Scientist: The target is a transposase-like protein from Hyphomicrobiales, possibly just one domain: MLHGAFYRNVFSHVPSTRVREVSHMLKAIHAQESRAAADEKARTVIADLRASRMAKAAHLVEQAVHETLACYTFRTIRSSAS
The starting binder is an antibody Fv: VH: EVQLVESGGGLVQPGGSLRLSCEASEIDFSRYAFNWVRQAPGKGLEWVSIILVSGKIYYADSVKGRFTISRDNSKNTMYLQMNSLRAEDTAVYYCARTDYKTSMEFWGQGTLVTVSS VL: QSVLTQPPSVSAAPGQKVTISCSGSSSNIDLYDVSWYQQLPGTAPKLLIYDDNERPSGIPDRFSGSKSGTSATLGITGLQTGDEADYYCGTNGDDFYAQVFGGGTKLTVL

Structure prediction before any mutation:
Amino acid sequence: MLHGAFYRNVFSHVPSTRVREVSHMLKAIHAQESRAAADEKARTVIADLRASRMAKAAHLVEQAVHETLACYTFRTIRSSAS
Amino acid sequence: EVQLVESGGGLVQPGGSLRLSCEASEIDFSRYAFNWVRQAPGKGLEWVSIILVSGKIYYADSVKGRFTISRDNSKNTMYLQMNSLRAEDTAVYYCARTDYKTSMEFWGQGTLVTVSS
Amino acid sequence: QSVLTQPPSVSAAPGQKVTISCSGSSSNIDLYDVSWYQQLPGTAPKLLIYDDNERPSGIPDRFSGSKSGTSATLGITGLQTGDEADYYCGTNGDDFYAQVFGGGTKLTVL
């Protein structure tokens, strides 16, 4: 639900020819070392989507991405403790 | 208040080079994408290039291989290096900022480039 | 020669309404957000409309935008002599981050 539903919702507002590139942008948000780095990557992704004139996709990321970052609280704690 | 100031325009011969600068007055320069847009005398707007927050760069076909966009976030400045200039590159060159909420909302006043013998 | 087609000129009297069209295709206007720009004589372009129909702060509500399929429209009501300018539509030019502008429309207020 967390990442999968988020990705599908974003892709429904992206031209089919752009889905692969946007998928890489979204996956980068969840591949960061910390919550702070993920927040910064999300802001970059939102800005780049607007620059490509996909404002609805950008708005959806802005509205929903924070719910997908709760996993960093648990993953960051696990990573740091190891 | 955002202000964008272009500089570096002037008269240059065909085949010559020129570097334009766009200096921004805001603290978070690194958080925005920047465009170059040009307008030949008496003509419409033509997009030239963009440098994104991610650092990705794109060019109009008419300038690929001749123009290079870059940015220096520590100086709040974007650049356009123009090589192998042609008469059809004669235009006022604007820089324009795109942010995550709006389109190209903030524009400079432009700098004139004239390519003539 | 722009992929976005605008009428070269429109005119109307003060106080009247005018619309300016921007015709594109299923590969640009239909897929990507449209913006509109005003350029007063001798000045830089100014953003009037973004995201098809949104106004930035400071733009009065007598300016409006709409989009249907492959066509976008700028509406201006209560025309003033100060509205005399060139108007451009803009959107994605089919490359991922490329931008394209319409050829522009000269508005005359008579």
Where do they meet?

Colleague: Mainly along the target's helical R43 to A51 stretch and the loop at R53, with P15, R18 and E21 alongside. H: and L: mark the binder's heavy and light chains, each numbered sequentially; unprefixed residues are the target's. All structures and binding effects here come from computation, not experiment. Each step is compared with the incumbent, the best design so far.

Scientist: Would H:K101->L in CDR-H3 with L:N92->S in CDR-L3 make the binder better?

Colleague: Probably not; it looks far worse. H:K101 makes a backbone hydrogen bond to R50, while L:N92 bonds to S52's backbone and rests against R53. The variant has no reliable pose, and either mutation could be responsible.

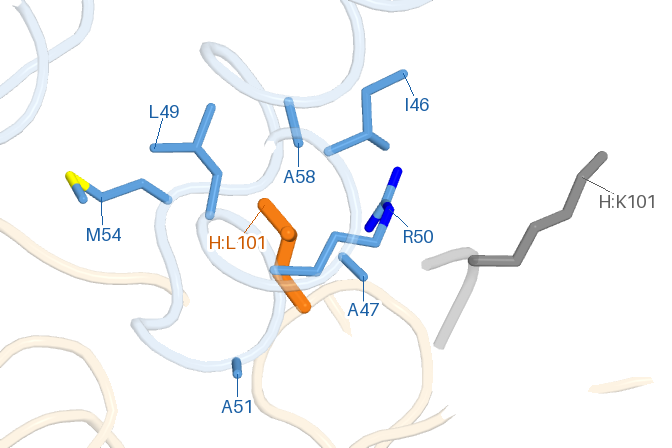
H:K101->L overlaid on the earlier pose near R50 and A51, with the old side chain gray, the new orange and target residues blue. These views use one predicted model apiece and draw its polar contacts as dashes; the text follows the consensus of the predictions, so the two can differ.

Scientist: Up, down or flat for L:L31->D in CDR-L1 with L:D95->S in CDR-L3?

Colleague: Up, in the prediction, so both carry forward. L:31 still lies against P15, L:95 still grazes R18, and H:K56 loses its salt bridge to E21. The contacts don't explain the gain.

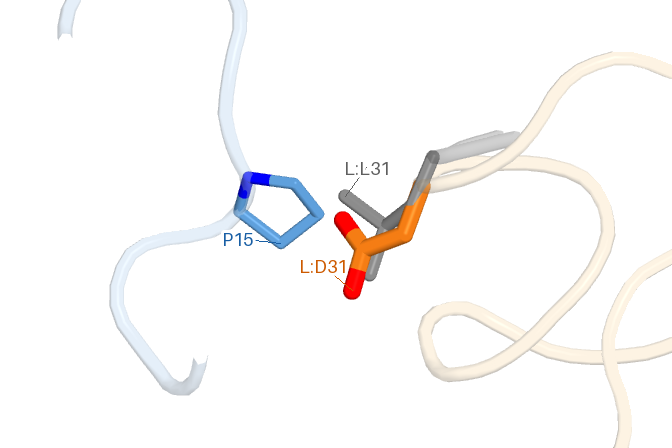
L:L31->D beside P15.

Scientist: Would H:D99->I in CDR-H3 with L:G90->T in CDR-L3 hurt the grip?

Colleague: Yes, predicted binding weakens sharply. H:D99 only brushes R50, but L:G90's backbone bonds to R53. No dependable pose emerges; branched threonine may crowd that spot, though neither mutation is isolated.

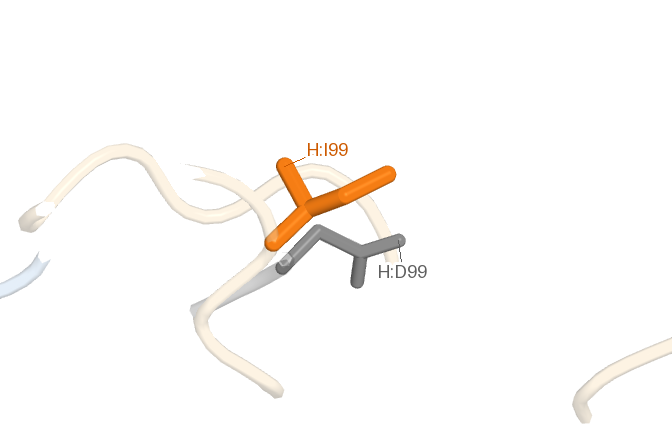
H:D99->I overlaid on the earlier pose, with no target residue close enough to draw.

Scientist: Would L:D33->Y with L:S35->N, both in CDR-L1, be an improvement?

Colleague: Probably not; it looks much worse. L:D33 lies against R53 and A55, bonding to both backbones, and L:S35 also bonds to R53. Larger side chains may disrupt that network, but the pose is too uncertain to tell.

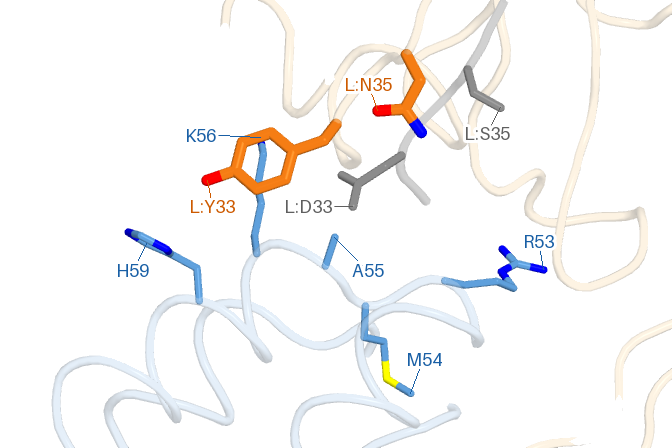
L:D33->Y and L:S35->N near R53 and A55.

Scientist: Which way does binding go with H:V53->S in CDR-H2 and L:D51->G in CDR-L2?

Colleague: Far down, as modelled. H:V53 sits against T44 and A47, and L:D51 forms a salt bridge with R50. The pair removes both a nonpolar surface and a charge, and no convincing pose remains.

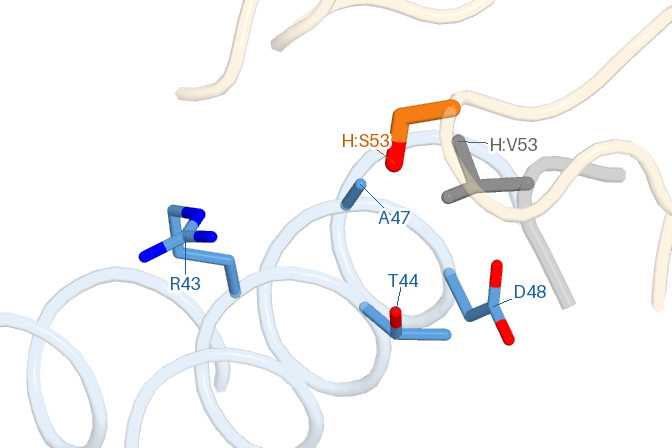
H:V53->S near T44 and A47.

Scientist: Would L:D33->E with L:Y97->F in CDR-L3 loosen the hold?

Colleague: Yes, greatly, by prediction. Glutamate lengthens the acid beside R53 and A55, while phenylalanine drops the hydroxyl from a ring touching D48, A51 and S52. Both sound conservative, yet together they leave no trustworthy pose.

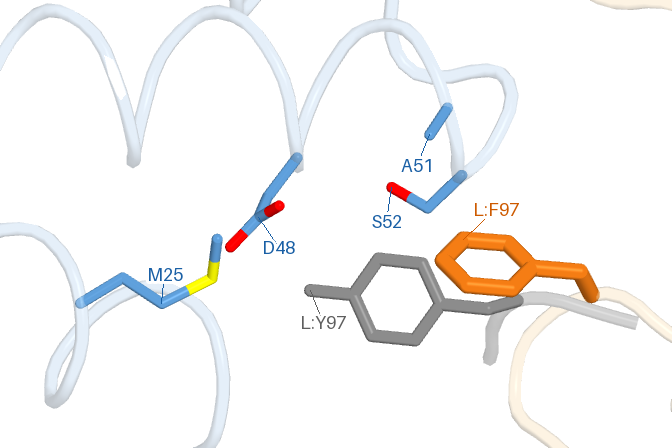
L:Y97->F near D48, A51 and S52.

Scientist: Would L:T91->I alone, in CDR-L3, help?

Colleague: Probably not; it looks far worse. The threonine hardly touches R53, yet isoleucine leaves the pose uncertain. Perhaps its hydroxyl or smaller size supports the loop's shape.

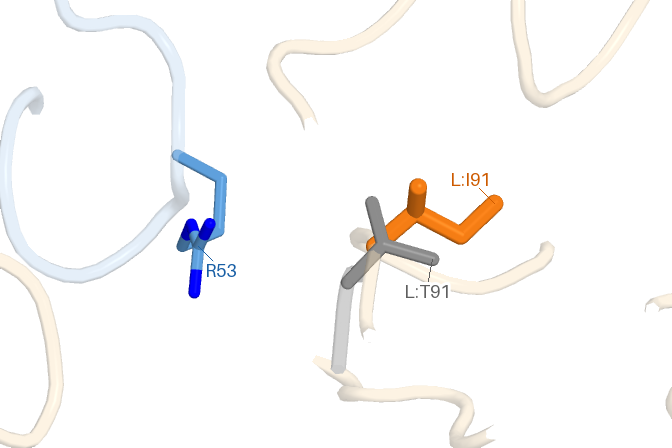
L:T91->I near R53.

Scientist: Up, down or flat for H:I50->W with H:V53->K, both in CDR-H2?

Colleague: Steeply down, the prediction says. Tryptophan covers A51 and S52, where isoleucine only skims A51. Lysine keeps the T44 and A47 contacts and adds bonds to T44 and D48 and a salt bridge to E40. But the binder shifts, and L:F96 leaves R18, E21 and M54. New contacts need not mean a better fit.

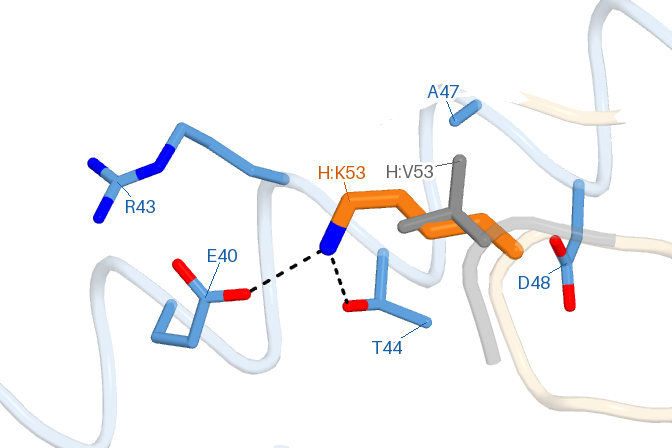
H:V53->K near E40, T44, A47 and D48.

Scientist: Would L:Q99->E in CDR-L3 hurt the grip?

Colleague: No, predicted binding improves, making this the incumbent. Glutamine hydrogen-bonds to R53 and A51's backbone; glutamate trades those bonds for a salt bridge with R53, plausibly the reason for the gain. Elsewhere, H:V53 and H:S54 gain backbone bonds to D48 and H:K56 regains E21, although L:F96 loses its contacts.

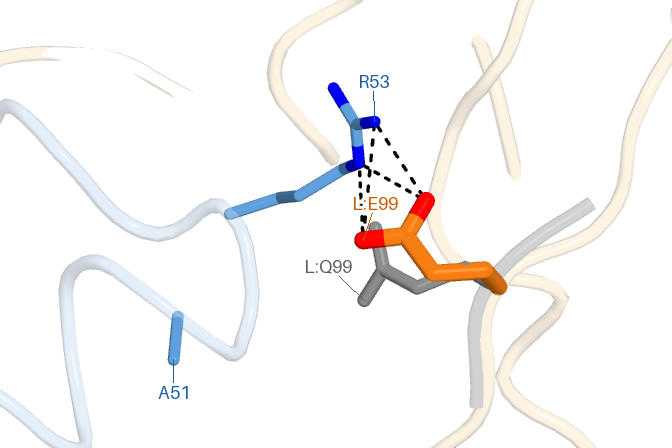
L:Q99->E beside R53 and A51.

Scientist: Would H:V53->L with L:E99->K make it better?

Colleague: Probably not; it looks far worse. Leucine enlarges the side chain against T44 and A47, and lysine puts a positive charge where glutamate pairs with R53. Repulsion is a reasonable suspect, but there is no reliable pose to inspect.

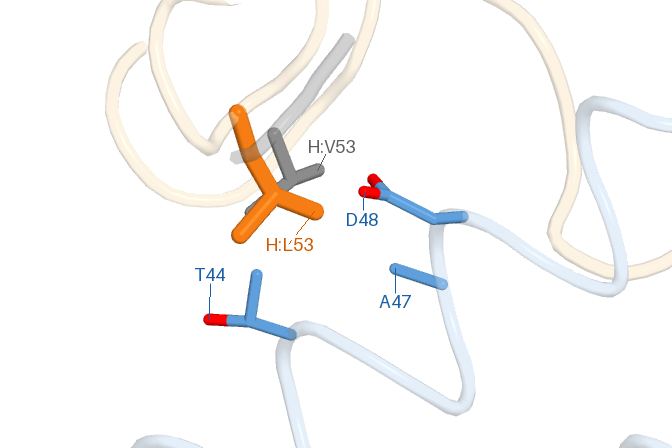
H:V53->L overlaid on the earlier pose near T44, A47 and D48.

Scientist: And which way for H:V53->L with L:E99->F?

Colleague: Far down in the model. Leucine retains valine's contacts. Phenylalanine touches R53 but cannot form the salt bridge, and L:S35 and L:G90 lose their bonds to R53, despite new contacts at S52 and R18. That points toward L:99 without clearing the leucine.

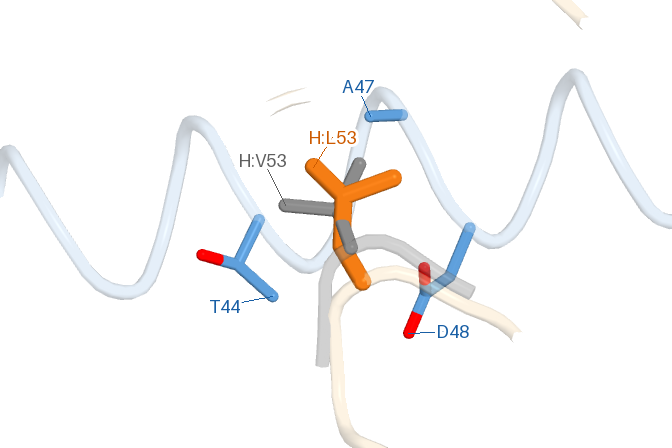
H:V53->L against T44, A47 and D48.

Scientist: Would L:G90->A with L:F96->S, both in CDR-L3, weaken binding?

Colleague: No, it is predicted to strengthen, and both join the incumbent. Alanine keeps the backbone bond to R53, and neither residue at L:96 contacts the target steadily. Alanine might stiffen the loop, but the contacts cannot assign credit.

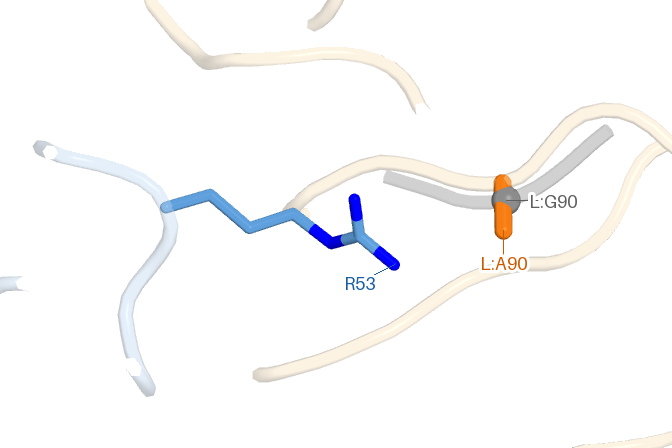
L:G90->A near R53.

Scientist: Would H:K101->Y improve things?

Colleague: Probably not; it looks about unchanged, so lysine stays. The bond to R50 persists, and H:Y100 picks up contacts with R43 and A47. A bond made through the backbone may explain why this swap is tolerated.

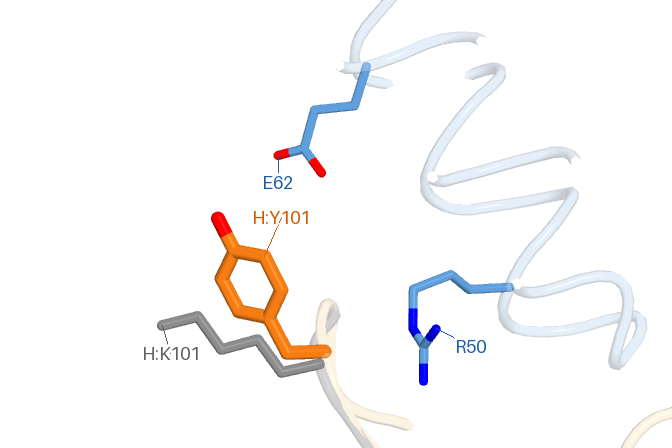
H:K101->Y near R50 and E62.

Scientist: Up, down or flat for L:D33->W?

Colleague: Sharply down, as computed. Tryptophan lies against A55, K56 and H59, losing aspartate's hydrogen bonds to R53 and A55. The binder shifts, gaining some heavy-chain contacts, while L:D31 leaves P15 and L:Y32 loses its bond to R18. The ring seems too bulky for the original arrangement.

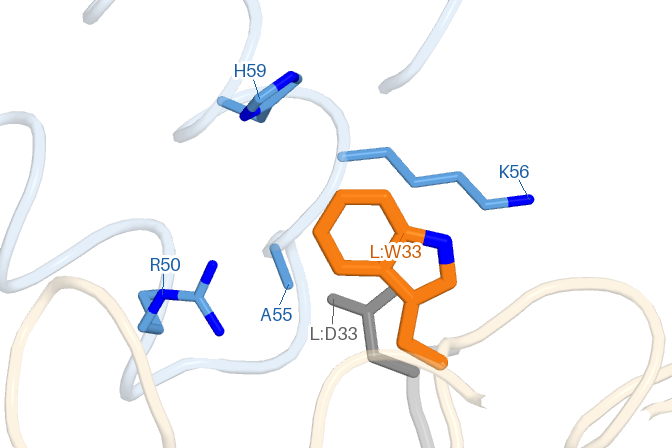
L:D33->W near A55, K56 and H59, with the old binder overlaid on the new pose.

Scientist: Would H:V53->I hurt the grip?

Colleague: Yes, predicted binding weakens. Isoleucine keeps T44 and the backbone bond to D48 but loses A47. Valine's compact shape apparently fits this helix face better.

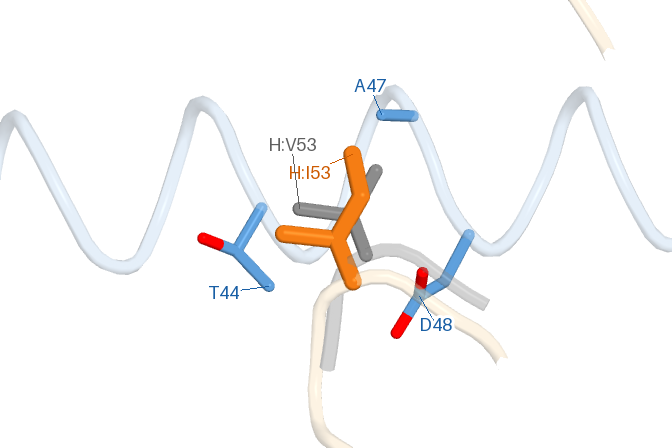
H:V53->I near T44, A47 and D48.

Scientist: Would L:D33->E with L:T91->P make the binder better?

Colleague: Probably not; it looks far worse. Glutamate gives up R53 and bonds to K56's backbone instead of A55's, while proline, like threonine, only grazes R53. The binder moves, and H:S103 loses its bond to R53. Either glutamate's reach or proline's rigidity could be responsible.

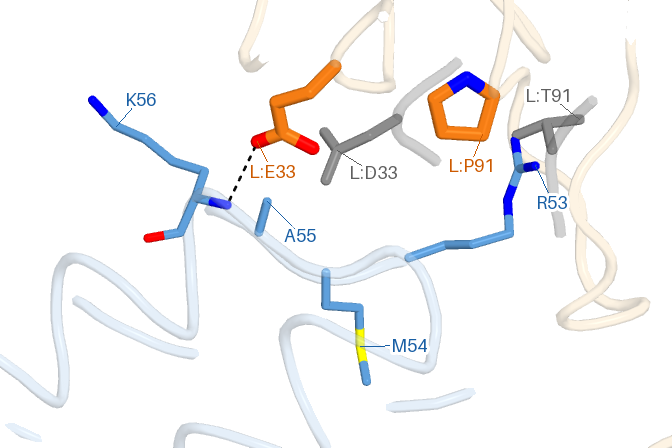
L:D33->E and L:T91->P near R53, A55 and K56.

Scientist: Which design comes out best?

Colleague: The one carrying L:L31->D, L:D95->S, L:Q99->E, L:G90->A and L:F96->S. Its modelled interface is confident, and its predicted binding far exceeds the start's: VH: EVQLVESGGGLVQPGGSLRLSCEASEIDFSRYAFNWVRQAPGKGLEWVSIILVSGKIYYADSVKGRFTISRDNSKNTMYLQMNSLRAEDTAVYYCARTDYKTSMEFWGQGTLVTVSS VL: QSVLTQPPSVSAAPGQKVTISCSGSSSNIDDYDVSWYQQLPGTAPKLLIYDDNERPSGIPDRFSGSKSGTSATLGITGLQTGDEADYYCATNGDSSYAEVFGGGTKLTVL

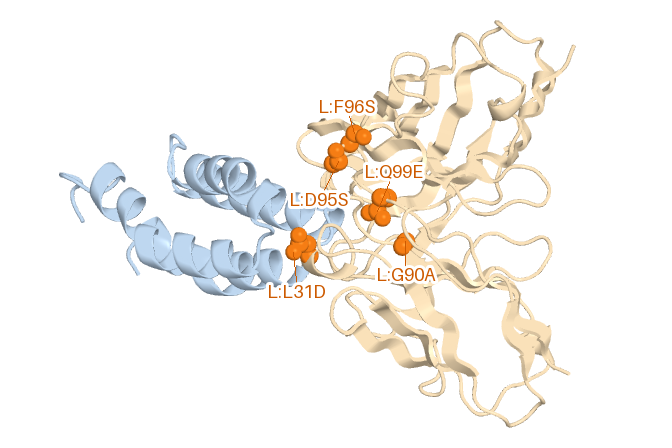
The final complex, with the target pale blue, the binder pale orange and side chains differing from the start as orange spheres.

Scientist: What does this target want from a binder?

Colleague: The predictions favor surrounding R53: an acid at L:99, a short aspartate at L:33 that also holds A55's backbone, and hydrogen bonds from L:S35, H:S103 and the backbone of a small residue at L:90. They also favor threonine at L:91 and compact valine at H:53 against T44 and A47. The best design further pairs L:D51 with R50 and H:K56 with E21, and places aromatic L:Y32 against P15, R53 and M54, though none of these is tested alone. H:101 accepts lysine or tyrosine. The predictions argue against bulk at L:33 or H:53, losing the negative charge at L:99, and new contacts that come at the cost of shifting the pose.